# A minibinder for an NlpC/P60 domain protein

## The starting design and how it sat

The target was an NlpC/P60 domain-containing protein from Acetobacteraceae, and the binder was a 63-residue miniprotein. All structures and binding effects described here were predicted by computation, and none was measured in a laboratory.

Target sequence: MPADGATVAAEARLWIGTPWHHQARLRSVGVDCGGLVVGVARDLGLPLDDYPPGYGRHPDGRSLRAWIEARFTRIAAMEEGAMPLMEFTPGLPQHVGIVTRLAGGWGLVHAWAQLRRVVEHPITDDWTARICRDGAGPLVYRLPGIV

Starting design: MKSLEELLDIYFKILKRAKEKGLKVKSEDMFVSKENGESMLFFNEKSKFYKKLKTIYDEILKE

A model of the two together, with the target as the first chain:
Amino acid sequence: MPADGATVAAEARLWIGTPWHHQARLRSVGVDCGGLVVGVARDLGLPLDDYPPGYGRHPDGRSLRAWIEARFTRIAAMEEGAMPLMEFTPGLPQHVGIVTRLAGGWGLVHAWAQLRRVVEHPITDDWTARICRDGAGPLVYRLPGIV
Amino acid sequence: MKSLEELLDIYFKILKRAKEKGLKVKSEDMFVSKENGESMLFFNEKSKFYKKLKTIYDEILKE
């Protein structure tokens, strides 16, 4: 059965509570934002077998987006199971997570270093503002291998 | 033990009441996570709204 966005979101929710660790990707042991996405993909048997560079504490502004666009499909709008590319410093793409569907809109599951764990919360205006953009719109992606 | 869906519903109820009280709550102030195998709402002790959010949560639970 091919995985879809709802399956990605459900799998990401299994990671909630996993402690944050730099460059980690082990559910319930330790994970960072890229490791969460890779871990979810591996859990589902999706074709994503390497670790993204250039994010977290010391982003370089380009490597993460390049890694993503070589592997993921860019989509025009948010959808369940999507991966938004985000920044905490303008111009420095450095963070990712998995979009979930909520009764009142979209949620985000992500490994958040500030909170030292994988969390879920709604995507409020301040998070929408953190989604990176270019001339074609927001940088939101679909994981490889899903329908 | 509350399901993730129930916790997120409570999250929105807290946000609504916090907004009515003029509190500008951010995601780092309150979020869903898991500890010792149990999903729950977390309230950040460093948040300036910590006690107020806990009080609102307790009030909602009694309804």
């Amino acid at each position: 059965m091919p995985a879809d966005g709802a399956t990605v979101a459900a799998e990401a929710r299994l990671w909630i509570g996993t402690p944050w660790h730099h460059q980690a990707r082990l559910r319930s042991v330790g994970v960072d934002c890229g490791g969460l996405v890779v871990g979810v993909a591996r859990d589902l048997g999706l074709p994503l077998d390497d670790y993204p560079p250039g994010y977290g504490r010391h982003p370089d502004g380009r490597s993460l987006r390049a890694w993503i666009e070589a592997r993921f499909t860019r989509i025009a709008a948010m959808e369940e199971g999507a991966m938004p590319l985000m920044e905490f410093t303008p111009g420095l793409p450095q963070h990712v997570g998995i979009v979930t569907r909520l009764a009142g809109g979209w949620g985000l599951v992500h490994a958040w270093a500030q909170l030292r764990r994988v969390v879920e919360h709604p995507i409020t205006d301040d998070w929408t503002a953190r989604i990176c953009r270019d001339g074609a719109g927001p940088l939101v992606y679909r994981l490889p291998g899903i329908v | 033990m509350k399901s993730l869906e129930e916790l997120l519903d409570i999250y929105f109820k807290i946000l609504k009441r916090a907004k009515e009280k003029g509190l500008k709550v951010k995601s780092e102030d309150m979020f869903v996570s898991k500890e010792n195998g149990e999903s729950m709402l977390f309230f950040n002790e460093k948040s300036k709204f910590y006690k107020k959010l806990k009080t609102i949560y307790d009030e909602i639970l009694k309804e």

The binder's first strand, residues 31 to 34, lay along the target strand around Val119, with a backbone hydrogen bond from binder Val32 to target Glu120. Its first helix set Leu4, Leu8, Tyr11 and Phe12 against a target surface running from Arg13 and Ile16 to Leu102 and Pro122. Between helix and strand, a loop brought binder Ser27 up to target Trp112, His121 and Trp127.

## The paired strand and its neighbors

Predicted affinity after V32K stood far below that of the starting design. Binder Val32 had rested against target Glu120, and although lysine might have paired with that acid, the mutant had no reliable bound pose. A β-branched side chain probably supported the strand better.

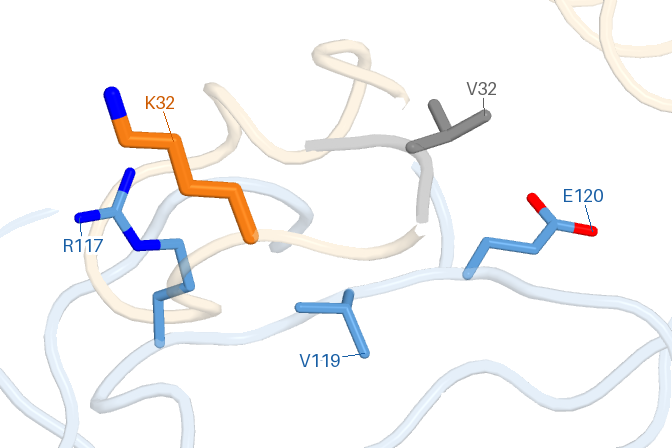
V32K laid onto the earlier pose near target Arg117, Val119 and Glu120, with the old side chain gray, the new one orange and target residues blue. These views use one predicted model apiece and draw its polar contacts as dashes; some don't hold up in repeat predictions, and the text doesn't count them.

When L8I, F12N and K34P were introduced together, modelled binding declined sharply, and the binder could not be placed with confidence. Its Leu8 and Phe12 had covered target Leu102, while Lys34 had touched target Ile16. Asparagine removed a nonpolar ring and proline could have disrupted the strand, but their effects were not separated.

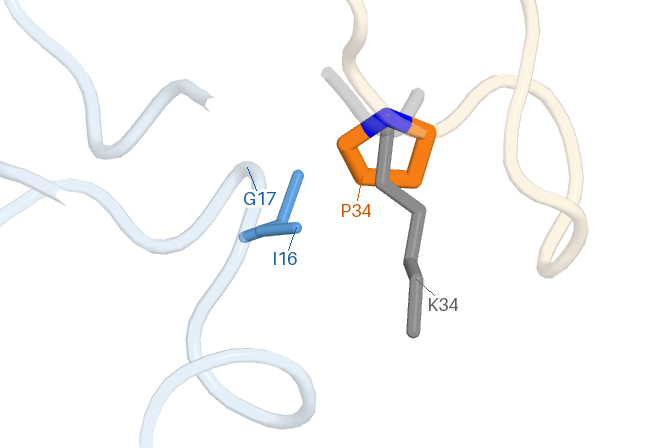
K34P beside target Ile16 and Gly17.

With S33D in place, the binder was predicted to underperform the starting design by a wide margin. Aspartate formed a salt bridge with target Arg117 but gave up the serine's hydrogen bonds to the backbone of target Gly17 and Val118. The charge pair was apparently a poor substitute for a small, well-placed hydroxyl.

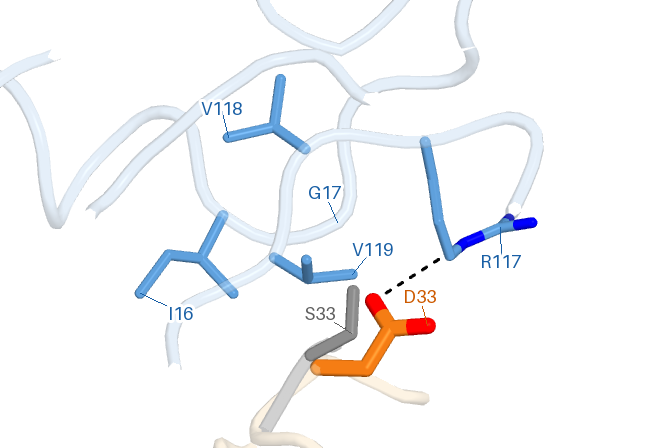
S33D among target Gly17, Arg117 and Val118.

The computed effect of S27T with F31W was strongly unfavorable. Binder Thr27 kept the hydrogen bond to target Trp127 but lost the one to His121, and Trp31 met target Leu115 and Val119 as phenylalanine had. Binder Val32 slipped off target Glu120 while Ser33 reached Val119. The added bulk may have shifted the strand, though these modest changes did not clearly explain the loss.

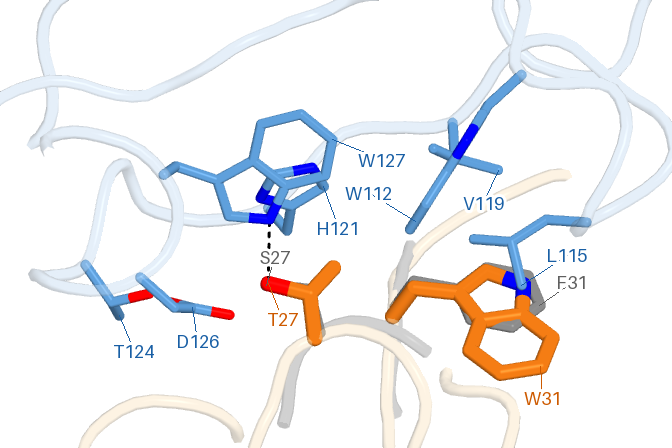
S27T and F31W with target Leu115, Val119, His121 and Trp127.

## The helix face and the loop

Expected affinity after L4I and L8W stood above that of the starting design, and this mutant became the best design so far. Binder Trp8 kept the leucine's contacts with target Leu102 and Glu120 and extended to His121 and Pro122. Ile4 no longer held target Arg13 and Ile16, and binder Ser27 loosened its grip on the target's aromatic residues. The broad indole plausibly outweighed those losses, although it was never tested alone.

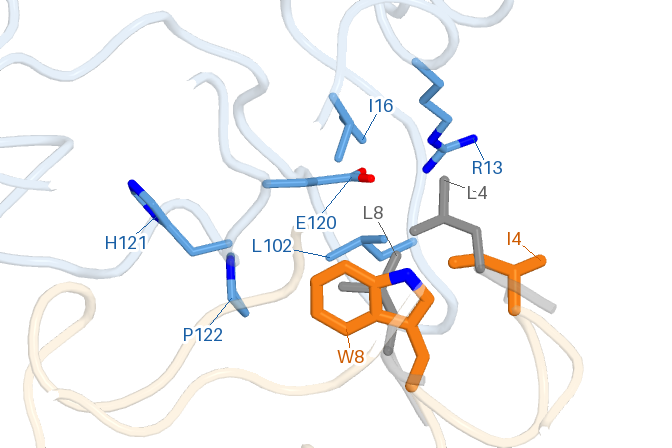
L8W and L4I with target Arg13, Ile16, Leu102, Glu120, His121 and Pro122.

When Y11K, E28A and K34E were added to the best design so far, predicted binding fell steeply, and no dependable pose remained. The original side chains had touched target Pro122, Trp112 and Ile16, respectively. Alanine removed an acid that had sat near target Asp126, but any relief from repulsion did not rescue the combination.

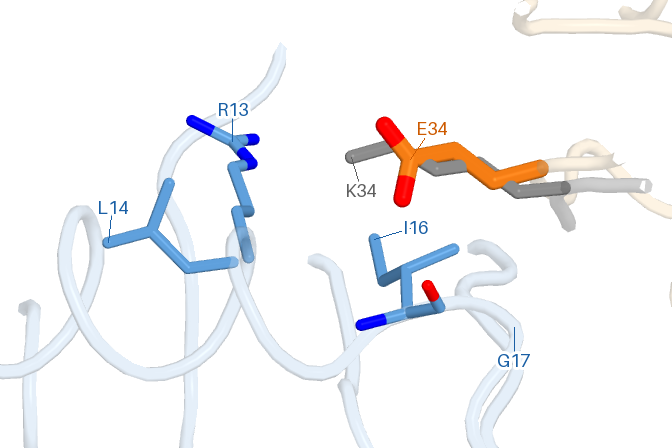
K34E laid onto the earlier pose near target Arg13, Leu14 and Ile16.

With S27P, V32I and K34R in place, the binder outperformed the best design so far in the predictions, and all three mutations were carried forward. Binder Pro27 traded a hydrogen bond for a seat against target Trp112, His121, Thr124 and Trp127, the kind of aromatic-rich surface that often suits proline's ring. Ile32 preserved the strand pairing, and Arg34 added hydrogen bonds to the backbone of target Arg13, Leu14 and Ile16. Binder Glu28 also no longer sat close to target Asp126. No single mutation could be credited.

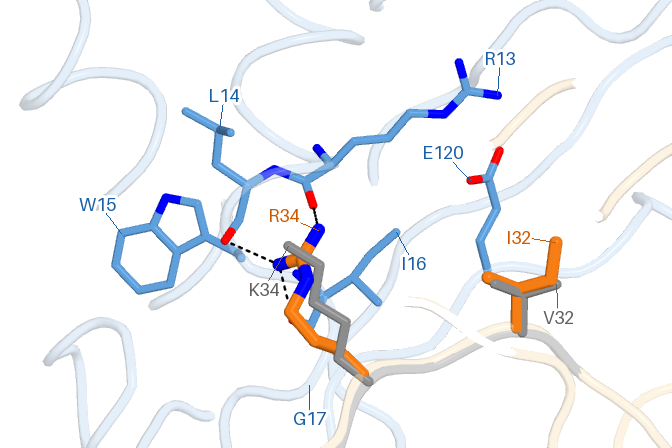
K34R and V32I with target Arg13, Leu14, Ile16 and Glu120.

## The strand's side chains and the aromatic patch

I4Q with F31E had a strongly unfavorable modelled effect, leaving the binding pose uncertain. Binder Ile4 had only grazed the target, whereas Phe31 had covered target Leu115 and Val119. Putting a charge against those nonpolar side chains seemed the likelier cause.

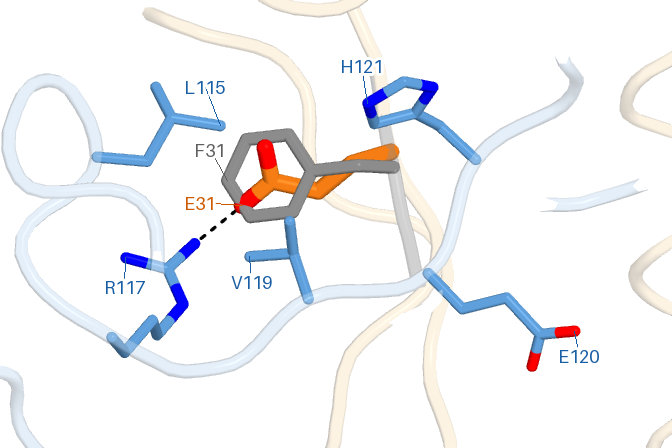
F31E near target Leu115 and Val119.

Predicted affinity after R34K and E45K stood about level with that of the best design so far, which was retained. Binder Lys34 still lay against target Ile16 but lacked the arginine's backbone hydrogen bonds, and position 45 made no lasting contact in either form. This suggested that those hydrogen bonds contributed less than their appearance implied.

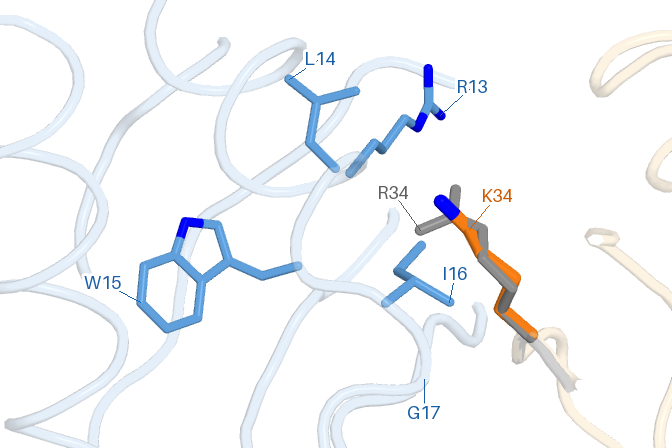
R34K beside target Arg13, Leu14 and Ile16.

When S33E was introduced, computed binding declined heavily. Like aspartate, the glutamate formed a salt bridge with target Arg117 and lost the hydrogen bonds to the backbone of Gly17 and Val118. A longer reach did not make the exchange worthwhile.

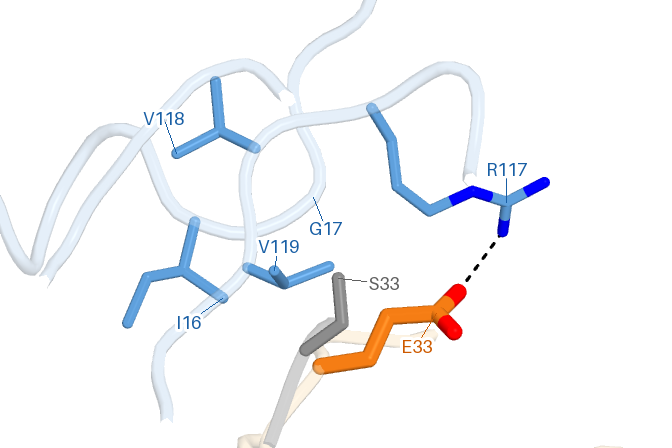
S33E among target Gly17, Arg117 and Val118.

With P27Q and S33L in place, the binder was expected to fall far short of the best design so far, and it found no convincing pose. The mutant lacked both the ring that had nestled against target Trp112 and Trp127 and the hydroxyl that had bonded to the target backbone. Either loss could have been responsible.

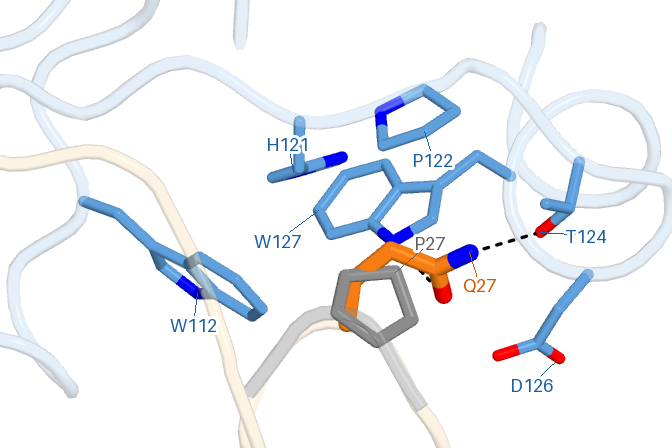
P27Q near target Trp112, His121, Thr124 and Trp127.

The combination of F12W, F31M and S33M was predicted to be very unfavorable. Binder Trp12 kept target Pro122 but lost Leu102, while Met31 still covered target Leu115 and Val119. Met33 touched Val119 in place of the serine's hydrogen bonds, and binder Pro27 came away from target Trp112. The loss fitted the pattern at position 33, though the other mutations may have contributed.

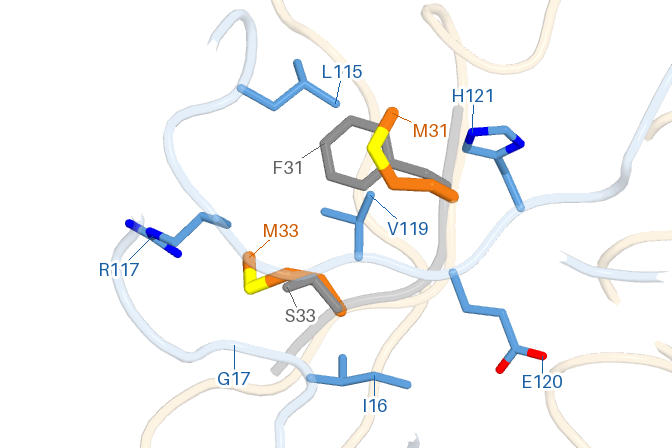
F31M and S33M with target Gly17, Leu115, Arg117 and Val119.

Modelled affinity after S33T and N44E stood below that of the best design so far. Despite its hydroxyl, binder Thr33 merely brushed target Gly17, Val118 and their neighbors, perhaps because its methyl group was in the way. Position 44 lost a faint contact with target Leu115. Binder Ile32 settled against target Glu120 and binder Glu35 formed a salt bridge with target Arg117, but these gains did not compensate.

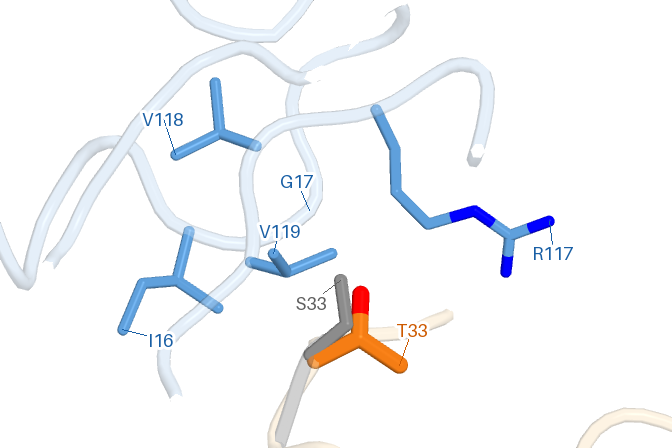
S33T among target Ile16, Gly17, Arg117 and Val118.

When P27F was introduced, predicted binding dropped sharply. Phenylalanine still met target Trp112, His121 and Trp127 but lost Thr124, and binder Glu28 left Trp112. The site seemed to suit proline's compact shape or its restraint on the loop more than a larger ring.

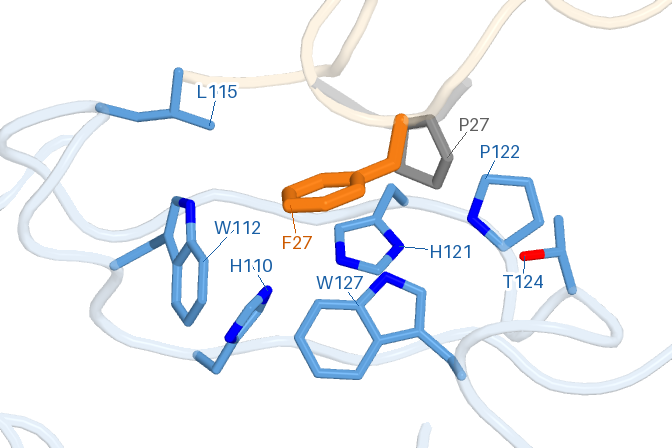
P27F with target Trp112, His121, Thr124 and Trp127.

## Around target Ile16 and Pro122

With S39L in place, the binder was predicted to outperform the best design so far, and it took over that role. Serine, on the binder's second strand, had made no stable contact, whereas leucine reached target Ile16. Binder Ile4 also settled against target Arg13, while Arg34 lost its hydrogen bond to target Leu14. Covering more of the nonpolar Ile16 side chain was the likely benefit.

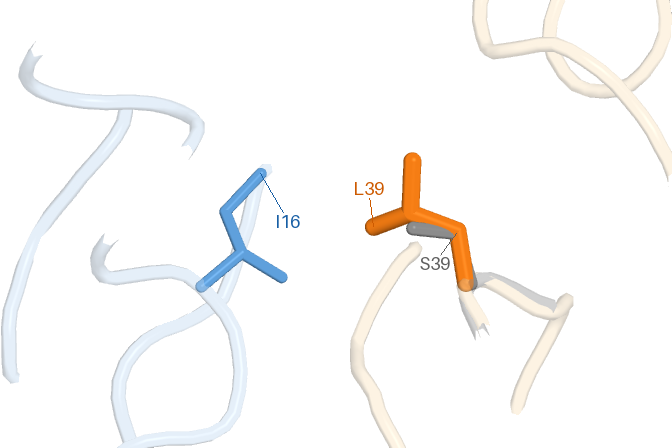
S39L beside target Ile16.

The computed effect of Y11F was roughly neutral, so tyrosine stayed. Either ring at this binder position rested on target Pro122, suggesting that the hydroxyl added little.

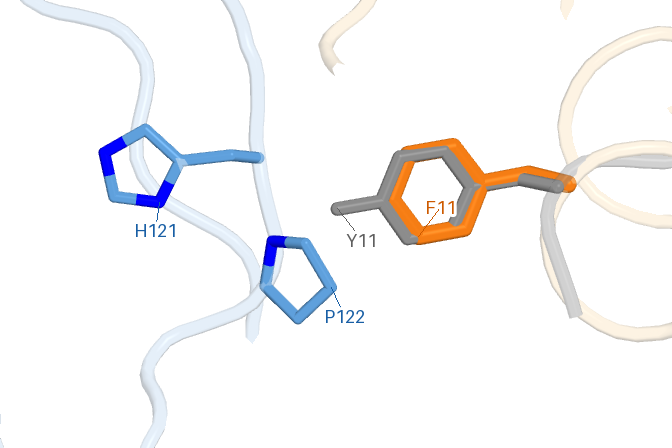
Y11F with target His121 and Pro122.

Expected affinity after Y11R stood far below that of the best design so far. Arginine still touched target Pro122, but binder Phe12 lost target Leu102 and Pro122, and binder Pro27 lost target Trp112. An aromatic ring at position 11 probably helped seat the neighboring helix and loop residues.

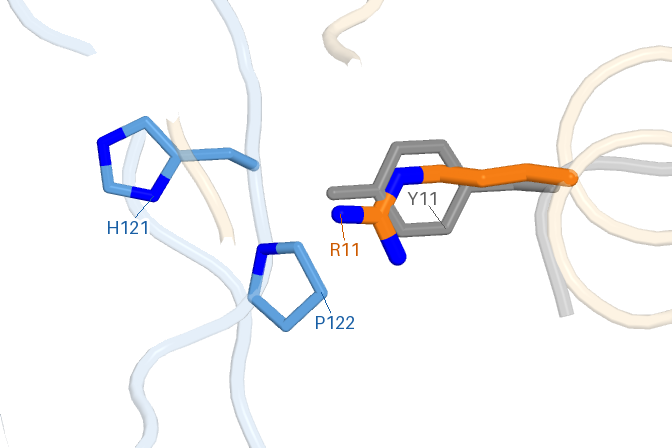
Y11R with target His121 and Pro122.

When I4Q, R34K and L39P were introduced together, modelled binding declined, and the mutant was set aside. Binder Gln4 still touched target Arg13, and Lys34 stayed on target Ile16, with a backbone hydrogen bond to Leu14 replacing those to Arg13 and Ile16. Pro39 lost the leucine's contact with Ile16 and may have distorted its strand. It was the likeliest cause, since R34K had been tolerated earlier.

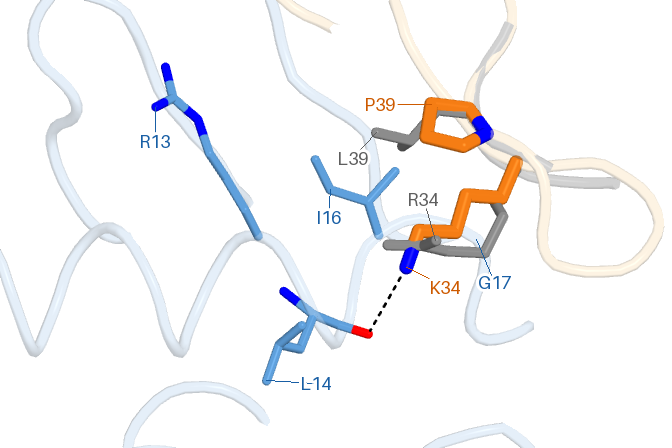
R34K and L39P with target Arg13, Leu14 and Ile16.

## What the target favored

The best design overall carried L4I, L8W, S27P, V32I, K34R and S39L. It was predicted to bind far better than the starting design, with a confidently modelled interface.

Final design: MKSIEELWDIYFKILKRAKEKGLKVKPEDMFISRENGELMLFFNEKSKFYKKLKTIYDEILKE

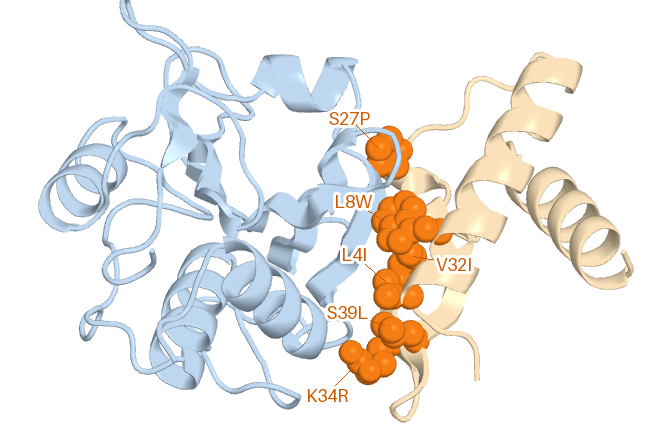
The final complex, with the target pale blue, the binder pale orange and side chains that differ from the start shown as orange spheres.

The predictions favored a binder strand paired with target Glu120, with a β-branched residue at 32 and phenylalanine at 31 over target Leu115 and Val119. Position 33 appeared to need serine, small enough to hydrogen-bond to the backbone of target Val118. On the binder's helix, the favored set was Trp8, tyrosine or phenylalanine at 11, and Phe12, together covering target Leu102 and Pro122. Binder Pro27 suited the target's Trp112, His121 and Trp127 patch, while Leu39 and either arginine or lysine at 34 covered target Ile16.

The predictions argued against lysine at 32, arginine at 11, phenylalanine at 27 and, less directly, proline in either strand. Most consistently, they disfavored replacing Ser33, even when the replacement gained a salt bridge with target Arg117.